# Pyrimidine/purine nucleoside phosphorylase and a nanobody: changes at the interface

Target: pyrimidine/purine nucleoside phosphorylase, possibly one domain of it, with the sequence MSQFENVTIIKKANVYYDGKVTSRSILFQDGSKKTLGILMPGQYDFGTDEKEIMEILDGELLVKLPGQEVWSEIKGGQSFEVPAKSRFQMDVKKISDYCCSYIQNS
Starting nanobody, numbered like the target sequentially along the chain shown: EVQLVESGGGLVQPGGSLRLSCAASGYTDDIHEVGWYRQAPGKGREFVAAIYYEDVTNYADSVKGRFTISRDNSKNTVYLQMNSLRAEDTAVYYCAAKGRDRPGEKYWGQGTQVTVSS

Structure prediction before any mutation:
């Protein structure tokens, strides 16, 4: 999908790594949340509480997922999942545009 | 670092009300999201409500119209007013906060028990 309709956008950005990773929170009417953001080139370590689906809309990065010894290449148009309550690393090669979905399992 | 302490839980009858408090201390200037989550026995932790910048709020469908989240910045405290309580609201309620200094992760409180029982 190339657009979201009928959503609330929090104007103030979420800012990490001195501005190299940014996002804005998008709130859906059913209570779910996504973020839209930019990853500048660089190396990052992130934790998760919920399961996350990272969709890379444009860009290029390597990701090291929990339990894997090797890095996987992700380009624009691809996505990857990160388990809840885990950590993952990204080595961003080109400015990357992303959508993160937070998956709640009750 | 941020510390969160919940209070206000207890035993209440169906249809009753409780107000939970989440007091934050430490480096609270960088917090951009404070939420309430709950975990019933044998179930996963689920989202209840959150408050963001400029007091924008978000609620799970199961609590809309019954629960209200609010904030008193002068006390660094977030509240969850729970009205029309039902047995299925029985859970440990956790406060969580998200800030710039902990990419991707939340700070969690210890939880407060809410029991709705006849």
């Amino acid at each position: 999908m190339s657009q979201f309709e009928n959503v609330t956008i929090i104007k103030k950005a979420n800012v990490y790594y001195d501005g190299k990773v940014t996002s804005r929170s998008i709130l859906f009417q059913d209570g779910s949340k996504k973020t839209l953001g930019i990853l500048m080139p660089g190396q990052y370590d992130f934790g998760t509480d919920e399961k996350e689906i990272m969709e890379i809309l444009d860009g290029e990065l390597l990701v090291k997922l929990p339990g894997q010894e090797v890095w996987s290449e992700i380009k624009g148009g691809q996505s990857f999942e990160v388990p809840a309550k885990s950590r993952f690393q990204m080595d961003v090669k080109k400015i990357s545009d992303y959508c993160c979905s937070y998956i709640q399992n009750s | 670092e941020v510390q969160l302490v919940e209070s206000g839980g207890g035993l209440v009858q169906p249809g009753g009300s409780l107000r939970l408090s989440c007091a934050a201390s430490g480096y609270t200037d960088d917090i951009h999201e404070v939420g309430w989550y709950r975990q019933a026995p044998g179930k996963g932790r689920e989202f209840v409500a959150a408050i963001y910048y400029e007091d924008v709020t978000n609620y799970a469908d199961s609590v809309k119209g019954r629960f209200t989240i609010s904030r008193d910045n002068s006390k660094n405290t977030v509240y969850l007013q729970m009205n029309s309580l039902r047995a299925e609201d029985t859970a440990v309620y956790y406060c969580a906060a998200k800030g710039r200094d902990r990419p991707g992760e939340k700070y969690w409180g210890q939880g407060t028990q809410v029991t709705v029982s006849s």

Every structure and every binding outcome described here is computed; none has been measured.

## The Lys33 edge and the base of CDR3

The first design makes the changes Tyr59Asn + Lys98Ile, and the reference is the starting nanobody. If the binder undergoes both, its complex with the target is predicted to form about as readily. Binder Tyr59, in CDR2, only grazes target Gly31, and Asn59 does the same. Binder Lys98, in CDR3, sits near target Lys33, a pairing of like charges; Ile98 lightly touches Tyr16 and Lys33 instead. Relief from that repulsion may be too small to matter where contact is so thin. The reference stays as it is.

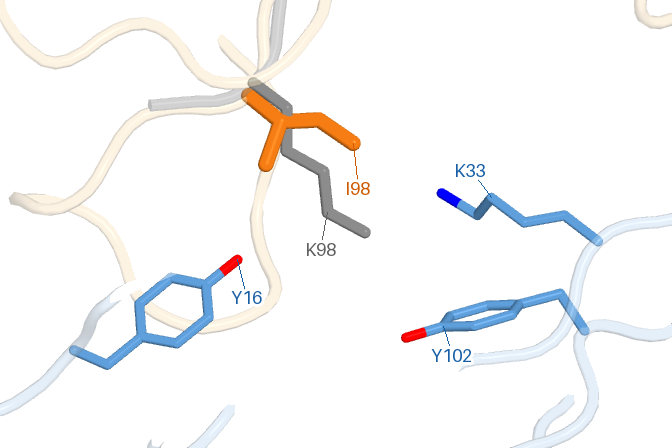
Close-up of Lys98Ile, with the old side chain in gray, the new one in orange and target residues Tyr16, Lys33 and Tyr102 in blue. Dashes in these pictures mark polar contacts in a single prediction; the text goes by what most predictions agree on, which may be fewer bonds.

The next design combines Tyr52Asp + Gly99His + Arg100Gln. Of the two, the reference and this variant, the better binder of the target is predicted to be the reference, by a wide margin. In the reference, Tyr52 of CDR2 packs against target Ile10 and Leu27, while Gly99 and Arg100 of CDR3 make only light contact around Val15 and Tyr16. The model cannot place the variant with confidence, so its new contacts are unknown. A charged Asp probably suits the greasy Ile10 and Leu27 poorly, but the three changes are not separated. None is kept.

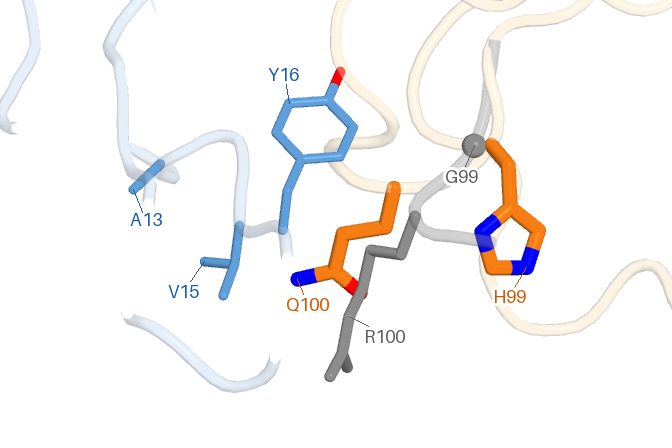
Close-up of Gly99His and Arg100Gln, laid onto the reference's pose, with target residues Ala13, Val15 and Tyr16.

## CDR2 and the tip of CDR3

Val56His + Asn58Ser + Pro103Leu come together in the following design. Relative to the reference, they are predicted to weaken the association with the target greatly. Val56 packs on target Ile10. Asn58 packs on Leu27 and Gly31, and its side chain hydrogen-bonds to the backbone of Gly31. Pro103, in CDR3, packs on Tyr16, Tyr17 and Phe46 and shares a backbone-to-backbone hydrogen bond with Gly47. No reliable pose shows what replaces these contacts. The shorter Ser58 may reach Leu27 and Gly31 less well, though any of the three changes could be responsible. The reference is unchanged.

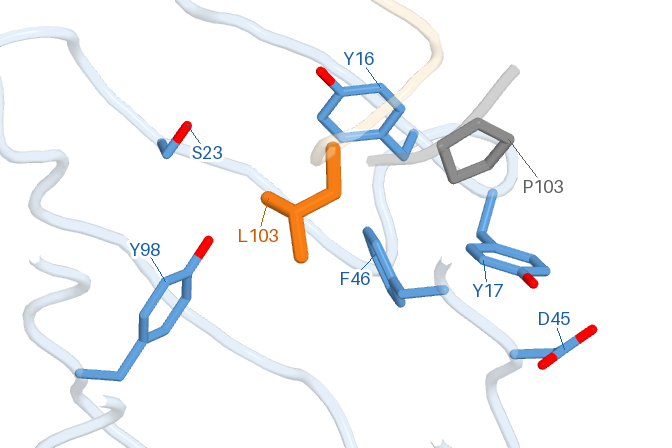
Close-up of Pro103Leu, laid onto the reference's pose, with target residues including Tyr16, Tyr17 and Phe46.

Glu33Pro + Gly99Leu alter CDR1 and CDR3. All told, this variant is predicted to bind the target more weakly. Glu33 forms a salt bridge with target Lys33, and Gly99 does little more than brush Tyr16. The variant's own contacts cannot be read with confidence. Proline has no charge to offer Lys33, which probably costs something; the share owed to Leu99 is unknown. Both changes are dropped.

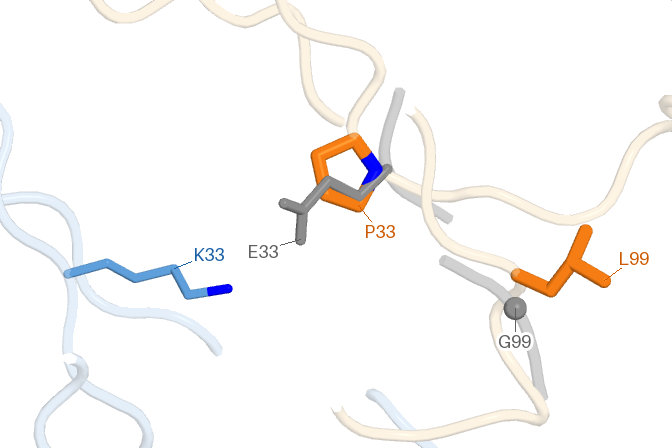
Close-up of Glu33Pro and Gly99Leu, with target residue Lys33.

Val56Tyr + Gly104Leu is the next pair. In this model, it appears to leave the binder much worse at binding the target. Val56 packs on target Ile10 from CDR2. Gly104, in CDR3, lies lightly along a stretch from Phe46 to Asp49 and also touches Tyr16. The variant has no dependable pose. A bulky, greasy Leu may be hard to fit at a spot where glycine lies so close to the target, but Tyr56 could equally be at fault. The reference stands.

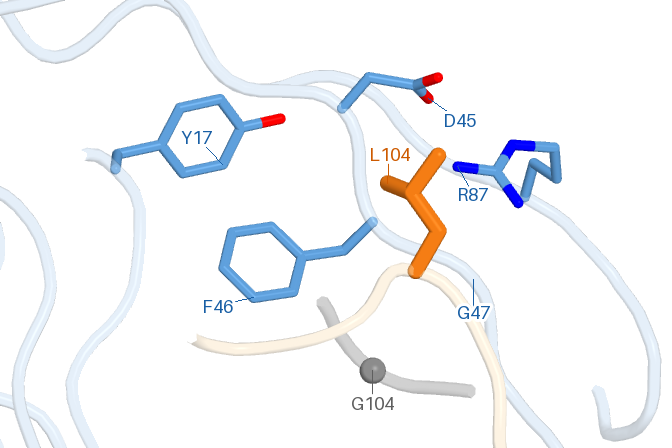
Close-up of Gly104Leu, laid onto the reference's pose, with target residues including Tyr17, Phe46, Gly47 and Arg87.

Tyr53Gly + Gly104Leu pairs the same CDR3 change with a different one in CDR2. By the model's reckoning, this variant is a far weaker binder than the reference. Tyr53 packs on target Ile10 and Lys12, and glycine has no side chain with which to do so. That loss probably matters, yet Leu104 is present again and the two effects cannot be told apart. The variant's contacts remain uncertain, and neither change is carried forward.

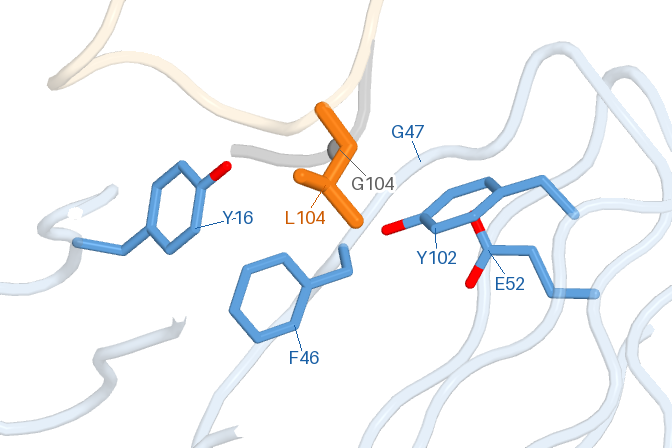
Close-up of Gly104Leu, with target residues including Tyr16, Phe46, Gly47 and Glu52.

## The Ile10 and Leu27 patch

The next design makes the changes Tyr52Val + Asn58Ser + Lys98Arg. If the binder undergoes them, its complex with the target is predicted to form far less readily. Tyr52 packs on target Ile10 and Leu27, Asn58 packs on Leu27 and Gly31 and hydrogen-bonds to Gly31's backbone, and Lys98 lies near Lys33. No trustworthy pose shows the replacements at work. Val52 is greasy but smaller than tyrosine and may cover the patch less fully. Arg98, for its part, keeps the like charge near Lys33. The blame cannot be divided, and the reference remains.

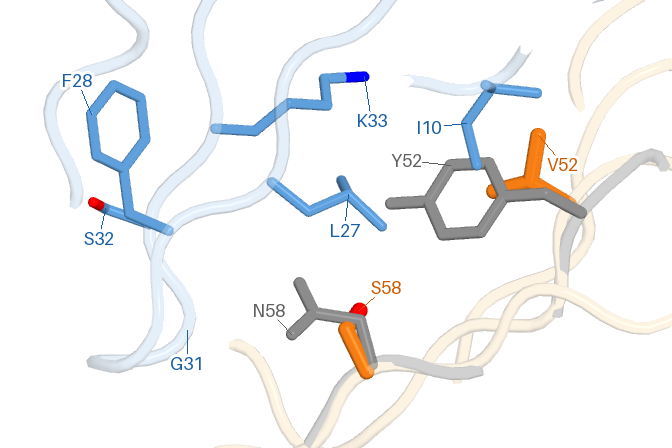
Close-up of Tyr52Val and Asn58Ser, laid onto the reference's pose, with target residues including Ile10, Leu27, Gly31 and Lys33.

Tyr52Asn + Tyr53Phe changes both neighboring tyrosines of CDR2. Of the two, the reference and this variant, the reference is predicted to be the better binder by a large margin. Tyr52 packs on target Ile10 and Leu27, and Tyr53 on Ile10 and Lys12. The model gives no firm view of the new side chains. Phe53 stays aromatic, whereas Asn52 is small and polar, a likely mismatch for two greasy residues. The design does not test either change alone, and both are set aside.

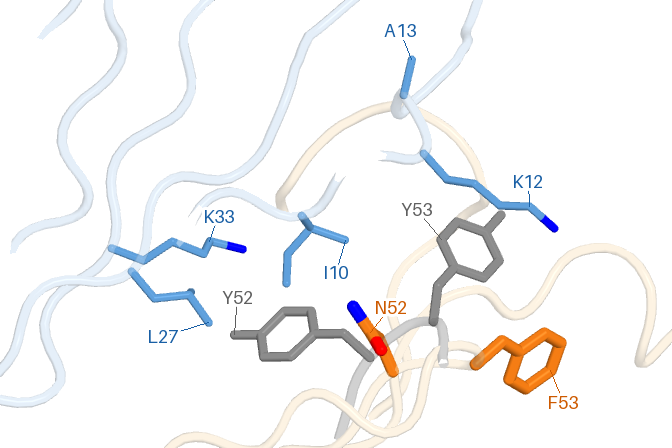
Close-up of Tyr52Asn and Tyr53Phe, laid onto the reference's pose, with target residues including Ile10, Lys12 and Leu27.

Tyr52Arg + Glu105Tyr spans CDR2 and CDR3. Relative to the reference, it is predicted to weaken the association with the target severely. Tyr52 again supplies the packing on target Ile10 and Leu27; Glu105 packs on Gly47 and forms a salt bridge with Arg87. Where the new residues settle is unclear. Tyrosine cannot replace the charge that Glu105 offers Arg87, a probable cost, but Arg52 may contribute as much. The reference is kept.

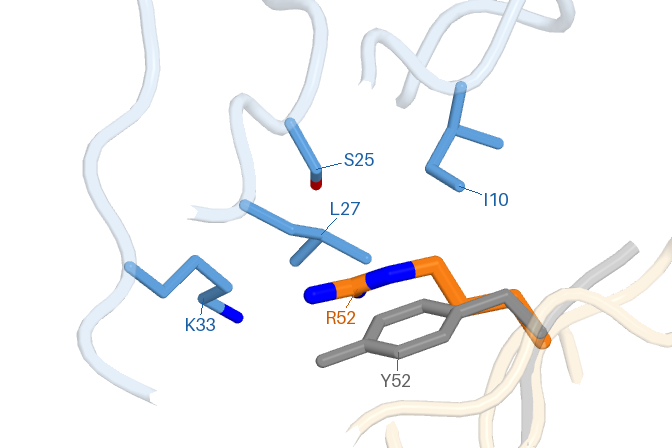
Close-up of Tyr52Arg, laid onto the reference's pose, with target residues Ile10, Ser25, Leu27 and Lys33.

## Positions 58 and 103

Asn58Arg + Pro103Arg puts an arginine in CDR2 and another in CDR3. All told, this variant is predicted to bind the target far more strongly. Arg58 keeps the packing on target Leu27 and Gly31 and the hydrogen bond to Gly31's backbone, and adds packing on Lys33 despite the like charge. Arg103 gives up Tyr17 and the backbone hydrogen bond with Gly47, but packs on Tyr16, Phe46 and Phe88 and forms a salt bridge with Glu52. Backbone hydrogen bonds also appear between Arg100 and Val15 and between Gly104 and Asp49. The new pairing of opposite charges at Glu52 probably helps, though the two arginines are not tested apart. Both are carried forward in the new reference.

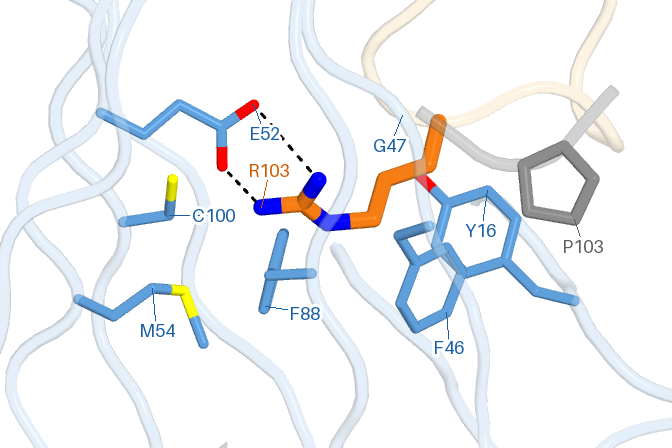
Close-up of Pro103Arg, with target residues including Tyr16, Phe46, Glu52 and Phe88.

Tyr52Phe + Gly99Ala + Gly104Asn are made on that reference. In this model, they appear to leave the binder worse at binding the target. Phe52 still packs on target Ile10 and Leu27, and neither Gly99 nor Ala99 has a steady contact. Asn104 keeps the backbone bond with Asp49 and adds packing on Thr48, Glu50 and Tyr102, with side-chain hydrogen bonds to Glu52 and to the backbone of Asp49 and Glu50. Glu105 loses its packing on Thr48. These contacts, mostly gains, do not explain the predicted loss. The reference is unchanged.

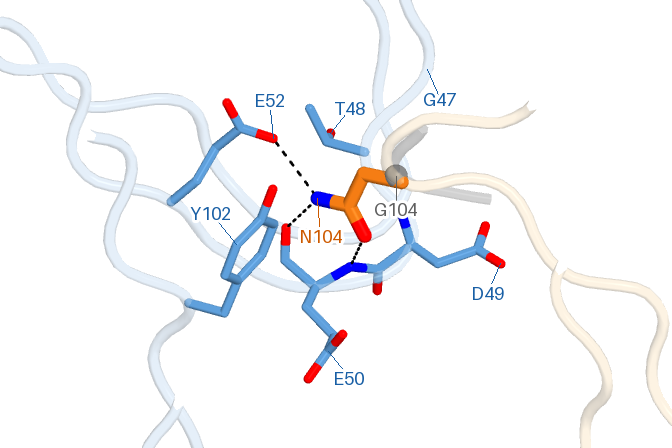
Close-up of Gly104Asn, with target residues including Thr48, Asp49, Glu50, Glu52 and Tyr102.

Tyr52Phe + Glu54Gly + Arg103Pro restores the starting proline at 103. By the model's reckoning, this variant is a far weaker binder than the reference. Phe52 keeps its greasy packing and also meets target Lys33, while position 54 has no steady contact before or after. Pro103 recovers Tyr17 and the backbone bond with Gly47 but gives up Phe88 and the salt bridge with Glu52. Arg100 also loses its hydrogen bonds to Ala13 and Val15. Losing the charge pairing at Glu52 is a likely contributor, not an isolated cause. Arg103 stays in the reference.

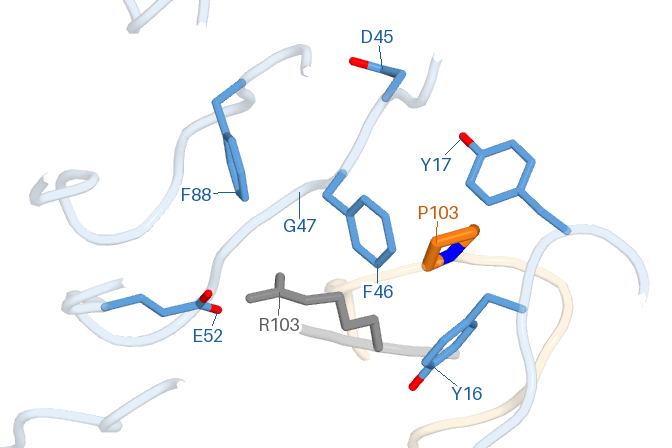
Close-up of Arg103Pro, with target residues including Tyr16, Tyr17, Phe46, Glu52 and Phe88.

Arg58Asn + Arg103Pro + Glu105Leu undoes both arginines and alters a third position. If the binder undergoes these changes, its complex with the target is predicted to form much less readily. At stake are Arg58's contacts with target Leu27, Gly31 and Lys33, Arg103's salt bridge with Glu52, and Glu105's with Arg87. The new contacts are not reliably modelled. Two salt-bridging residues give way to uncharged ones, which probably hurts, but no single change can be singled out. The reference holds.

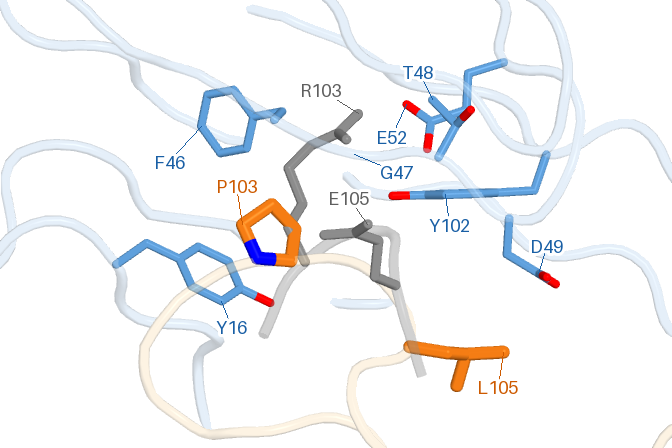
Close-up of Arg103Pro and Glu105Leu, with target residues including Tyr16, Phe46, Gly47 and Glu52.

## CDR3 from position 98 to 106

Lys98Ile + Gly99Ala + Gly104Asn is the next design. Of the two, the reference and this variant, the better binder of the target is predicted to be the variant, by a plain margin. Ile98 merely touches target Lys33, and Ala99 has no steady contact. Asn104 packs on Thr48, Glu50 and Tyr102 and hydrogen-bonds to Glu52 and to the backbone of Asp49 and Glu50. Elsewhere, Asp30 gains a salt bridge with Lys12 and His32 packs on Ile10 and Asn14, while Glu105 and Trp108 lose some packing. A polar Asn104 probably suits these polar neighbors. Yet the same Ala99 and Asn104 accompany a predicted loss when joined to Tyr52Phe, so the company they keep matters. All three changes enter the new reference.

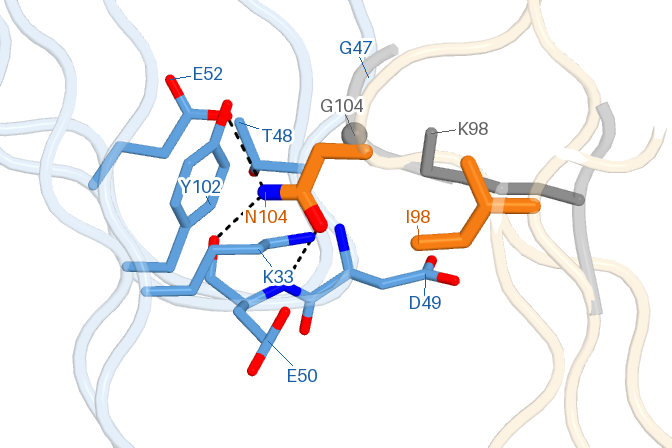
Close-up of Lys98Ile and Gly104Asn, with target residues including Lys33, Thr48, Glu50, Glu52 and Tyr102.

Glu105Tyr + Lys106His changes two adjacent charged residues. Relative to the reference, it is predicted to weaken the association with the target. Glu105 packs on target Gly47 and forms a salt bridge with Arg87; Tyr105 only skims Asp49. Lys106 has a salt bridge with Glu50 and a hydrogen bond from its backbone to Asp49; His106 packs on Asp49 instead. The loss of both salt bridges probably accounts for much of the decline, in unknown proportion. Neither change is kept.

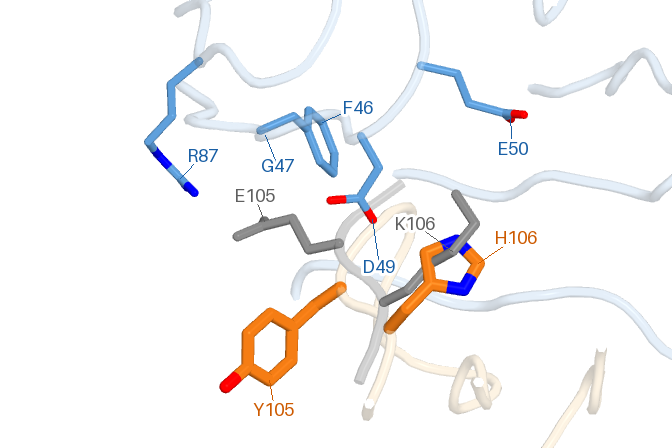
Close-up of Glu105Tyr and Lys106His, with target residues including Gly47, Asp49, Glu50 and Arg87.

## Both arginines, then CDR1

Arg58Trp + Arg103Asn replaces both arginines at once. All told, this variant is predicted to bind the target far more weakly. Arg58 packs on target Leu27, Gly31 and Lys33 and hydrogen-bonds to Gly31's backbone. Arg103 packs on Tyr16, Phe46 and Phe88, hydrogen-bonds to Gly47's backbone and pairs with Glu52. The variant's pose is too uncertain to show what survives. Asn103 is polar but uncharged, so it cannot form the salt bridge with Glu52, a probable cost; Trp58 may add its own. The arginines remain.

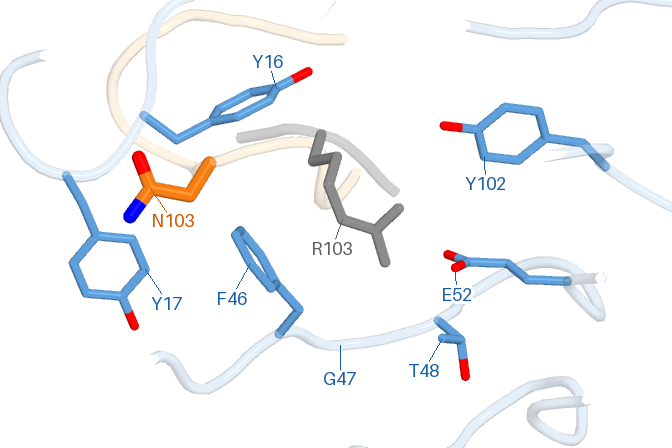
Close-up of Arg103Asn, laid onto the reference's pose, with target residues including Tyr16, Phe46, Gly47 and Glu52.

Asp30Tyr + His32Tyr + Ile98Tyr brings in three tyrosines. In this model, they appear to leave the binder much worse at binding the target. Asp30 forms a salt bridge with target Lys12. His32 packs on Ile10 and Asn14 and hydrogen-bonds to Asn14 and Ser25, and Ile98 touches Lys33 lightly. The new arrangement is not confidently resolved. Tyrosine at 30 lacks the charge that pairs with Lys12, one probable loss among three changes. The reference does not move.

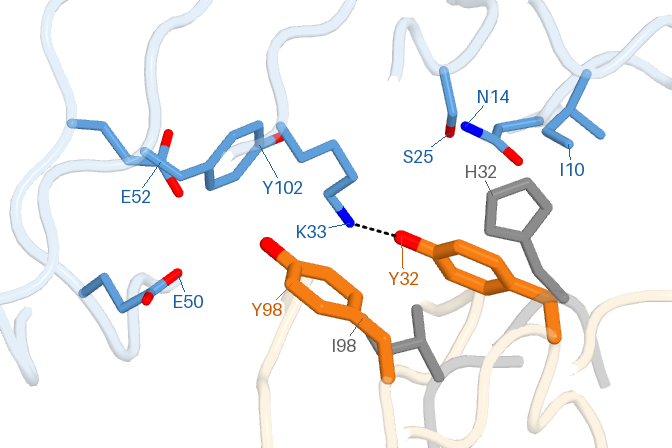
Close-up of His32Tyr and Ile98Tyr, with target residues including Ile10, Asn14, Ser25 and Lys33.

The best design overall is therefore the last reference, which carries Asn58Arg, Lys98Ile, Gly99Ala, Pro103Arg and Gly104Asn. It is predicted to bind far more strongly than the starting nanobody.

Best design: EVQLVESGGGLVQPGGSLRLSCAASGYTDDIHEVGWYRQAPGKGREFVAAIYYEDVTRYADSVKGRFTISRDNSKNTVYLQMNSLRAEDTAVYYCAAIARDRRNEKYWGQGTQVTVSS

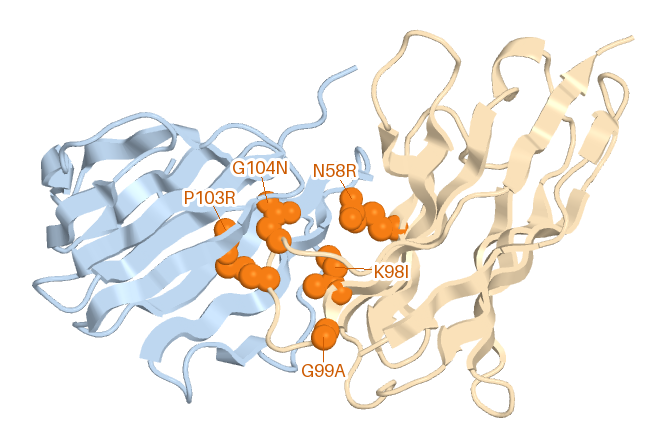
The whole final complex, with the target in pale blue, the binder in pale orange and the side chains that differ from the start as orange spheres.

## What this target wants from a binder

The predictions favor a greasy, aromatic CDR2 face against target Ile10 and Leu27. Tyr52 is the safest choice there: Asp, Val, Asn and Arg all appear in much weaker designs, and even Phe, which keeps the packing, appears only in weaker ones. Tyr53 and Val56 serve the same patch, and no replacement tried at either accompanies a gain.

Arginine is favored at 58 and 103. Arg58 reaches Leu27, Gly31 and Lys33, while Arg103 combines packing on aromatic residues with a charge for Glu52. They arrive together, so their shares are unknown, but every design that removes Arg103, with or without Arg58, is predicted to be far weaker.

Charge should be matched elsewhere too: an acid at 33 for Lys33, at 105 for Arg87 and at 30 for Lys12, and a base at 106 for Glu50. The changes that remove these charges all occur in weaker designs, though never alone.

At 104, a small polar Asn can work, depending on its partners, while Leu is best avoided. Position 99 is best kept small, as Gly or Ala. At 98, Ile is tolerated and sits in the best design, whereas Arg and Tyr appear only in much weaker ones. All of these lessons come from combined changes, so testing them singly would be the natural next step.